The target is a nucleoside diphosphate sugar epimerase from the Fusarium fujikuroi species complex, shown here whole or as one domain: MAAIEYFLIAGATGRQGGATVDALLTHPDIKIKPKQVYALTRQASGSGAVKLREKYGDINIVAGDLSNPEAILQQLDKTILPKTGIFLAQAHGPTEVSDAKGLIDSAARNGIPYFVYSSVDRGGRELSDKDPSYCKTFSDKFLIEKHLIDTCSNSKMDYTILRPTWFADNAWWGFLG

The starting design is a 63-residue minibinder: DEVTVKFPDGVVATISSDDGEDPLENPRRVTVNFPADDPDASTGLLSIYFFLAEEGKLKIERV

A model of the two together, with the target as the first chain:
Amino acid sequence: MAAIEYFLIAGATGRQGGATVDALLTHPDIKIKPKQVYALTRQASGSGAVKLREKYGDINIVAGDLSNPEAILQQLDKTILPKTGIFLAQAHGPTEVSDAKGLIDSAARNGIPYFVYSSVDRGGRELSDKDPSYCKTFSDKFLIEKHLIDTCSNSKMDYTILRPTWFADNAWWGFLG
Amino acid sequence: DEVTVKFPDGVVATISSDDGEDPLENPRRVTVNFPADDPDASTGLLSIYFFLAEEGKLKIERV
């Protein structure tokens, strides 16, 4: 696998995506320049894009949404795609599964070597590897995980799935599944 | 195969691989057992460890 030099952050204006951009560009042990980061925003001149440029300077803004992932990837120079890692974190929503599958498929087709997907822990590894039918949000993330695994098994793209504990203001440490 | 590790910022996570693979060489699933002070920042930092996890770049300790 080629070394990752560029970072496409889908969800860059959300909590996890924003934290990923911030860590890439401000962590003292990480030597990544703003020009190496591509932040997906819905609109090039929207408030999210303005805030990112004010805070990080020369960061690349990629305008679009996940309903058209090919248009997103076409904004990156074809020569850097084989050195680009993708991070995806999504808000819950009716198109969550189709948007994620589309980006995963487009990434594999365009030679992206590495895809990091932010999912959710659903009761440890054993339960998280099953389809939890009690909540559509968890079921949707399970479907996306399965698609990512299947796609990478049939391509040269590699992956890591992050399963943070379910984020609720009053339930982060006290939730029992 | 599975290993629990502590990342530099105090995040504790369990890294799983496919059978017969080393979790540190082939991290497939990462469960966040204990975030640092900010759960969102912990997730962001974890993703970067995997993008940049080459010999000698970021320090990861087994727990």

The site has two parts. The binder's third strand pairs with the target's strand around Ile161 and Arg163, and its helix lies across a hydrophobic patch including the target's Phe7, Leu24, Ile30, Phe87 and Leu162. All structures and outcomes here are computed, and none has been tested in the laboratory. Each variant is compared with the parent sequence, the best design up to that point.

What does V32E do in the binder's third strand? Predicted binding is about the same, so the parent stays. Glutamate keeps valine's backbone hydrogen bonds to the target's Arg163 and Thr165, and its contact with Pro164. In this pose, the backbone probably matters more than the side chain.

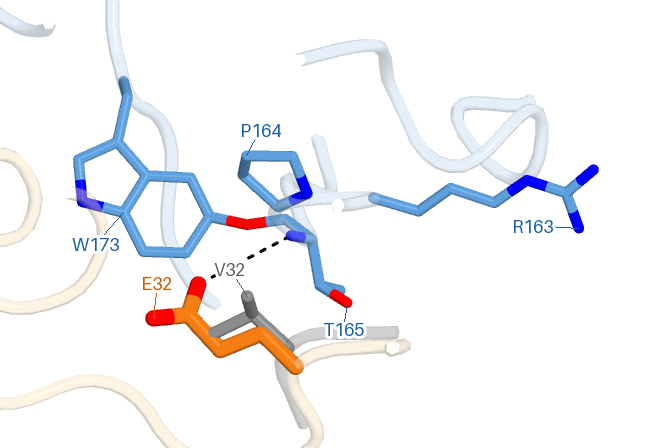
V32E near the target's Arg163, Pro164 and Thr165, with the old side chain gray, the new one orange and target residues blue. These views use one predicted model apiece and draw its polar contacts as dashes; only those that persist from model to model count as bonds in the text.

How about D9S in a loop and L46M in the helix? The predicted effect is neutral, and neither is kept. The old side chains only graze the target's His27 and Leu162, respectively, and the new ones make no lasting contact, so there seems little to lose.

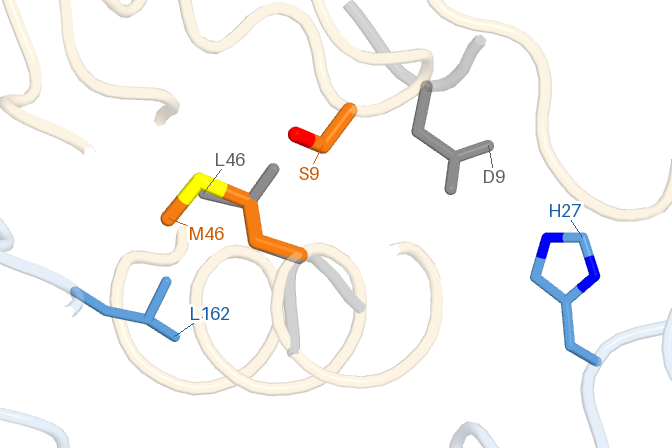
D9S and L46M with the target's His27 and Leu162.

What happens with L45E and F50R in the helix? Predicted binding is much weaker. In the parent, Leu45 rests against the target's His27, and Phe50 against its Tyr114, Thr160 and Leu162. The variant cannot be placed reliably, plausibly because both hydrophobic contacts give way to charged groups.

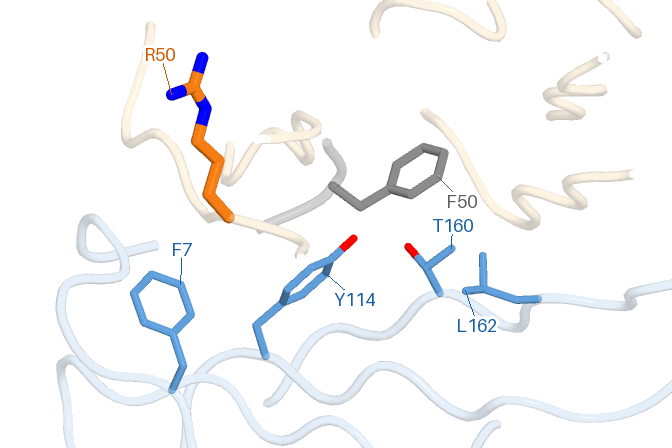
F50R laid onto the parent's pose, near the target's Tyr114, Thr160 and Leu162.

And G44S, L45G and F50I? These are expected to reduce affinity, and the binder's position is again uncertain. Serine adds bulk where glycine skims the target's Ala19 and Thr20, while the leucine side chain and the aromatic ring both disappear. Any of these could be responsible.

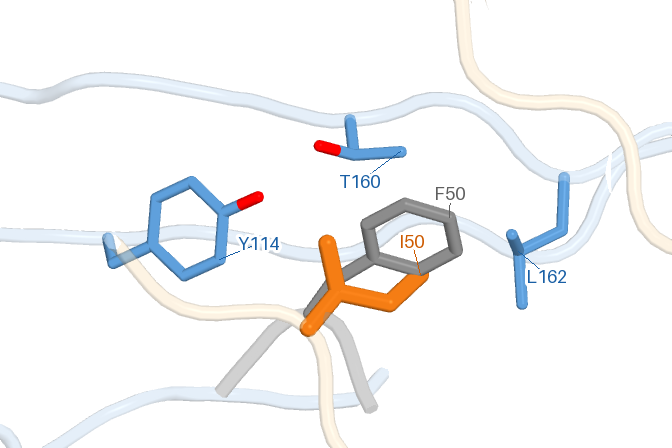
F50I laid onto the parent's pose, near the target's Tyr114, Thr160 and Leu162.

What comes of I48V, F51M and L52S, further along the helix? Predicted affinity hardly moves, and the parent stands. Valine still reaches the target's Ala23, Leu24 and Ile30. Methionine keeps phenylalanine's contacts with the target's Phe7, Gly85, Ile86, Phe87 and Val116 but misses Tyr114, and serine keeps Phe7 but misses Ile30. A flexible hydrophobic chain apparently fills this pocket adequately.

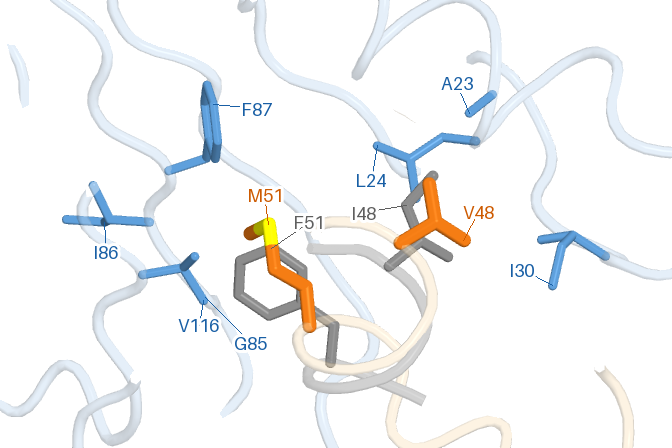
I48V and F51M among the target's Ala23, Leu24, Ile30, Phe87 and Val116.

What if L45E is paired with E54P? The pair is predicted to destabilize the complex, and no reliable pose emerges. The binder's Glu54 has no steady target contact to lose, but proline can disrupt a helix. Replacing the leucine beside the target's His27 may also be costly.

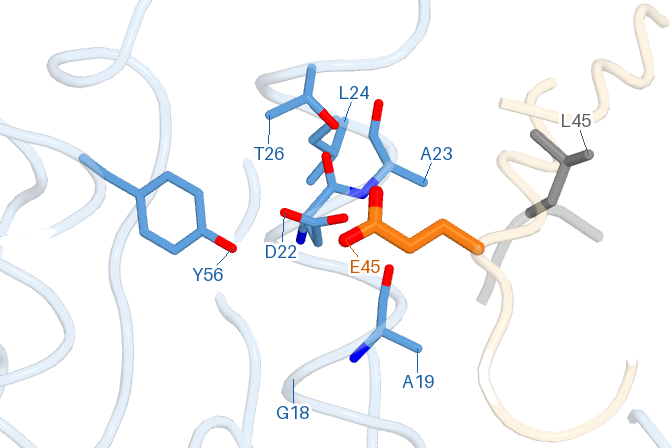
L45E laid onto the parent's pose, near the target's Ala19, Asp22 and Ala23.

How do F50W and L52F fare? Predicted affinity is lower, and the binder shifts. Tryptophan leaves the target's Tyr114, Thr160 and Leu162 and only brushes Leu24, while the new phenylalanine keeps Ile30 but loses Phe7. The larger side chains may not fit the original arrangement.

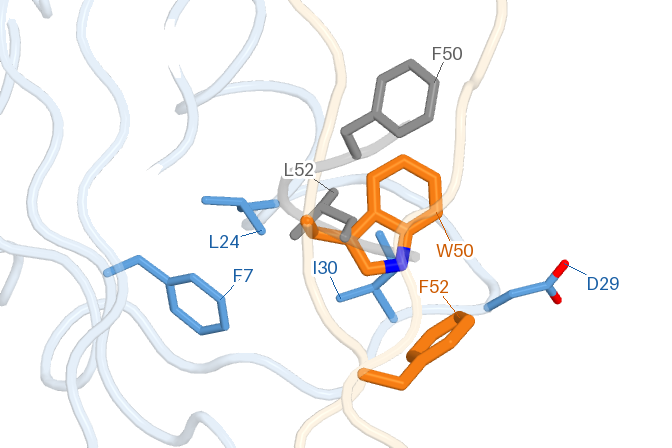
F50W and L52F near the target's Phe7, Leu24 and Ile30, with the parent laid onto the new pose.

What about D40L, early in the helix? It leaves predicted binding essentially unchanged and is not kept. Aspartate forms a salt bridge with the target's Arg15, whereas leucine lies against Arg15 and Gln16. Nonpolar contact may make up for the lost charge pair.

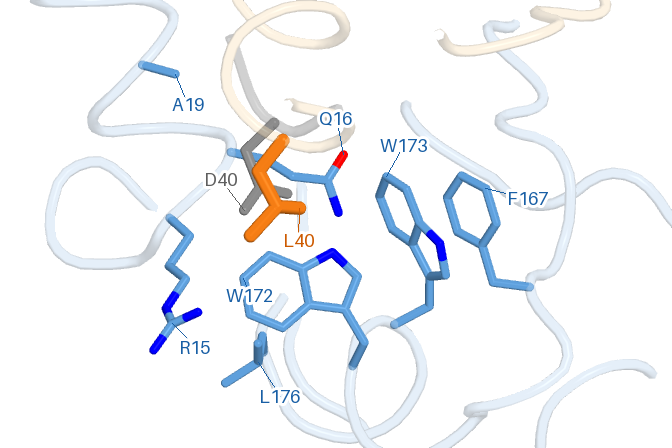
D40L beside the target's Arg15 and Gln16.

What follows from S16E, N33R and P35A, in and just beyond the strands? Predicted binding is much stronger, and this variant becomes the parent. The binder settles into a new pose. Position 16 leaves the target's Arg125, position 33 gains a contact with its Arg163, and position 35 moves from its Trp172 and Trp173 to Phe167. Arginines can stack despite their like charges, and removing proline frees the backbone, but no one mutation can be credited.

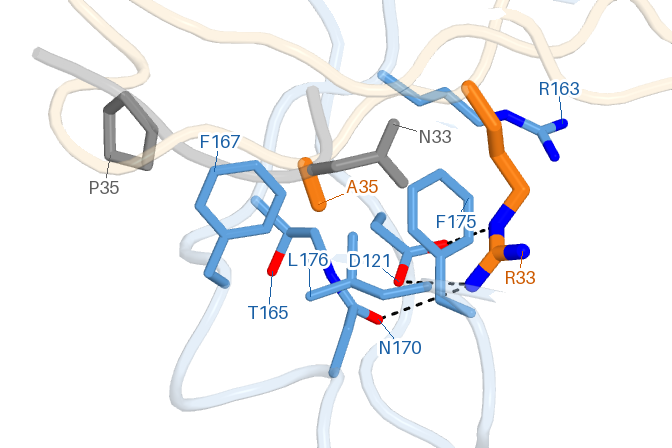
N33R and P35A near the target's Asp121, Arg163 and Phe167, with the parent laid onto the new pose.

What does E21R do in a binder loop? The predicted effect is positive, and the mutation is carried forward. Neither side chain holds a contact with the target, so any explanation is indirect. Elsewhere, the binder's Asp18 and Arg28 gain hydrogen bonds to the target's Tyr159 and its Arg29 meets the target's Asp158, while contacts with the target's His27 and Phe167 lapse.

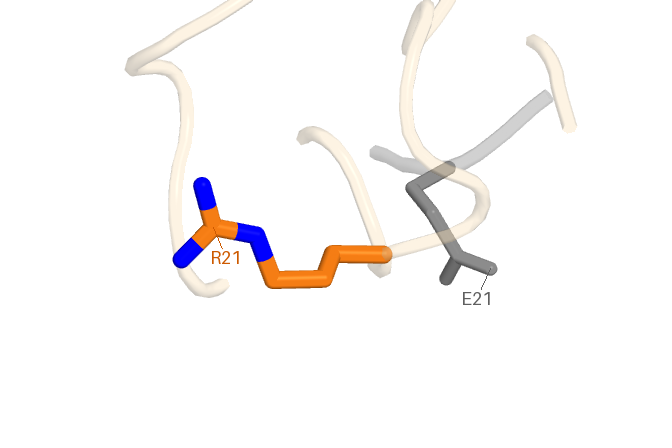
E21R with the parent laid onto the new pose and no target residue close enough to draw.

How does the design respond to R28I and S47M? Predicted affinity is far lower. Loop position 28 stays near the target's Asp158 but loses Tyr114 and its backbone pairing with Tyr159. Serine touches the target's Phe87, and methionine extends to Thr20 and Val116 as well, while the binder's Phe51 loses Phe87. Crowding under the helix is one possible cause, and the altered loop another.

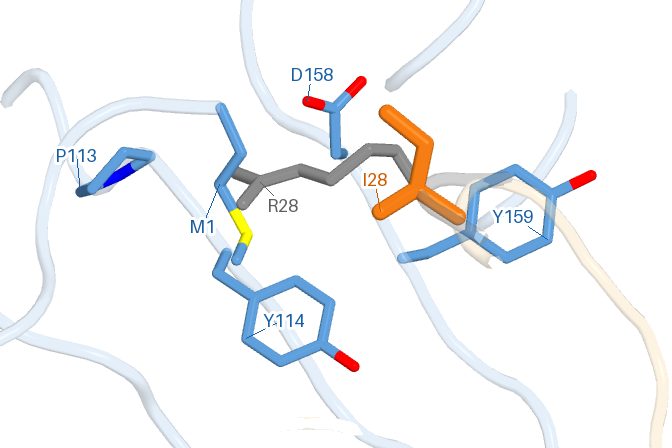
R28I near the target's Met1, Tyr114, Asp158 and Tyr159.

And S47A with I48A? Together they are expected to enhance affinity, and both join the parent. Ala47 keeps the contact with the target's Phe87, and Ala48 keeps Leu24 and Ile30 while giving up Ala23 and His27. The binder's Glu54 now reaches the target's Ala3, and its Lys57 hydrogen bonds to the backbone of the target's Asp29. Alanine is small and favors helices, which may help this one seat well.

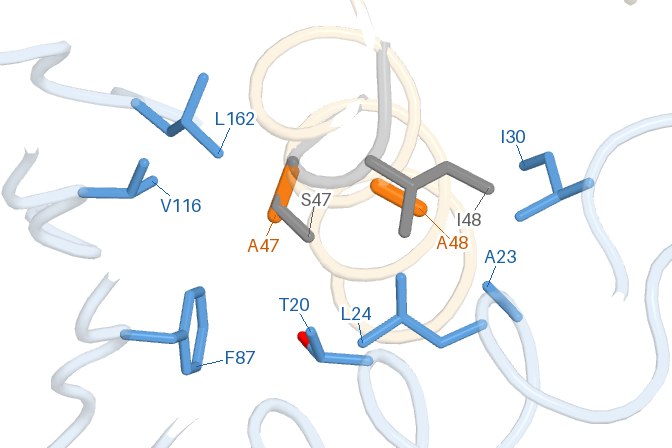
S47A and I48A facing the target's Leu24, Ile30 and Phe87.

What results from R29I, A41S and T43V? The predicted effect is strongly negative, and the pose changes. The binder's Arg29 forms a salt bridge with the target's Asp158 and hydrogen bonds to the backbone of Cys152, Met157 and Tyr159. Isoleucine loses these and moves to the target's Ile161 and Arg163. Position 41 still skims the target's Ala19, and position 43 trades Leu162 for Pro164. Losing the arginine's network is a likely cause, though it is not tested alone.

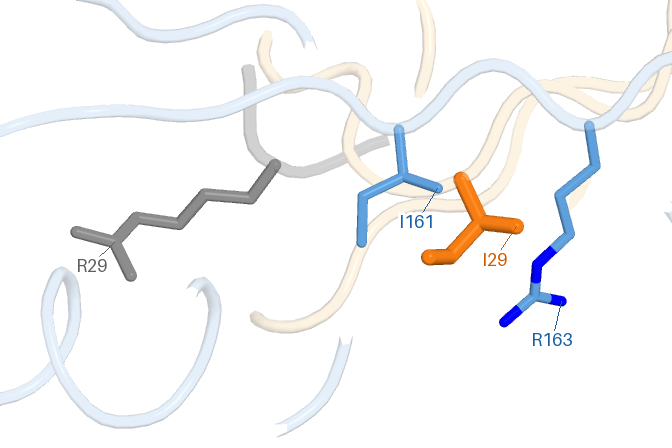
R29I near the target's Ile161 and Arg163, with the parent laid onto the new pose.

What about G44Y, F50I and E54Y in the helix? They are predicted to destabilize the complex greatly. The binder shifts, with position 50 leaving the target's Tyr114, Thr160 and Leu162 for Phe7 and Leu24, and position 54 leaving Met1 and Ala3 for Ile4 and Phe7. Gly44 lies close to the target's Ala19, Thr20 and Ala23, yet its replacement finds no steady contact, suggesting there is no room for a ring.

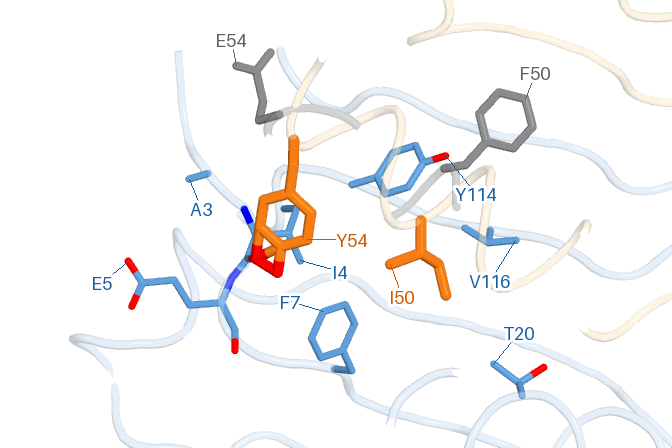
F50I and E54Y near the target's Ile4, Phe7 and Tyr114.

What does F34M do in the third strand? Predicted binding is weaker. Methionine preserves the backbone bonds to the target's Arg163 and Thr165 and still touches Leu162 and Pro164, but no longer lies against Arg163. The binder's Phe50 also loses the target's Leu162. A flat, rigid ring seems to cover this surface better.

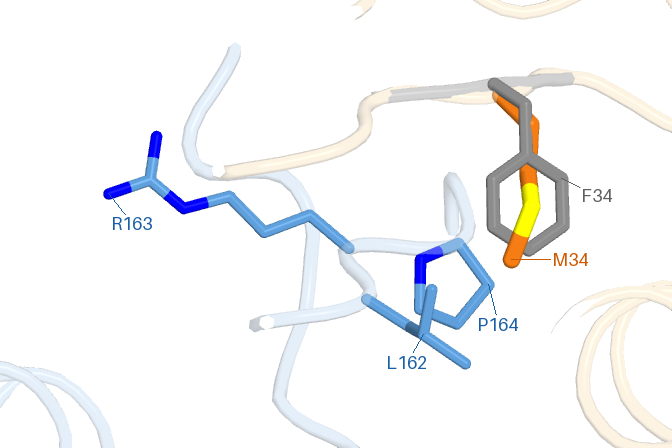
F34M against the target's Leu162, Arg163 and Pro164.

How do V32I, L46S and F50M turn out? Predicted affinity is much lower. Isoleucine keeps the backbone pairing with the target's Ile161 and Arg163, and position 46 stays marginal. Methionine, however, only brushes the target's Tyr114 and Thr160 and loses Leu162, as does the binder's Phe34. Poorer cover of that leucine may explain the result.

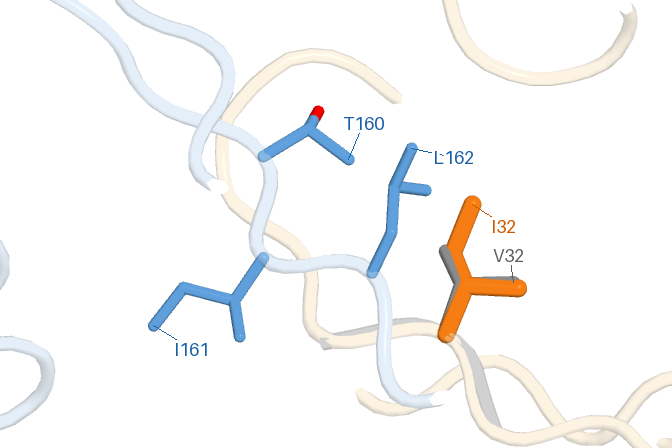
V32I beside the target's Thr160, Ile161 and Leu162.

The best design overall carries S16E, E21R, N33R, P35A, S47A and I48A, and its predicted binding is much stronger than that of the starting design: DEVTVKFPDGVVATIESDDGRDPLENPRRVTVRFAADDPDASTGLLAAYFFLAEEGKLKIERV

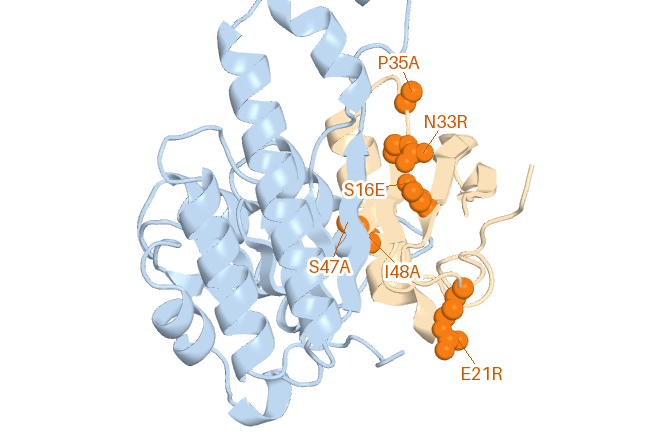
The final complex, with the target pale blue, the binder pale orange and the mutated side chains as orange spheres.

What does this target want from a binder? The predictions favor a strand, here binder residues 30 to 34, that pairs with the target's backbone at Ile161, Arg163 and Thr165. In the final pose it sits about two residues out of step with the starting arrangement, with Phe34 covering the target's Leu162 to Pro164. Just before the strand, the binder's Arg29 supplies a positive charge and hydrogen bond donors around the target's Asp158. Arginine is also favored at binder position 21, for reasons the contacts leave unclear.

On the helix, the predictions favor small residues at 44, 47 and 48, leucine at 45, phenylalanine at 50, and a large hydrophobic side chain at 51 for the pocket between the target's Phe7 and Phe87. They argue against charge, proline or added bulk in the part of the helix that covers this patch, and against trading the binder's Arg28 or Arg29 for isoleucine. Every variant that replaces the binder's Leu45 or Phe50 has lower predicted affinity, although, like most of the helix positions, neither is changed on its own.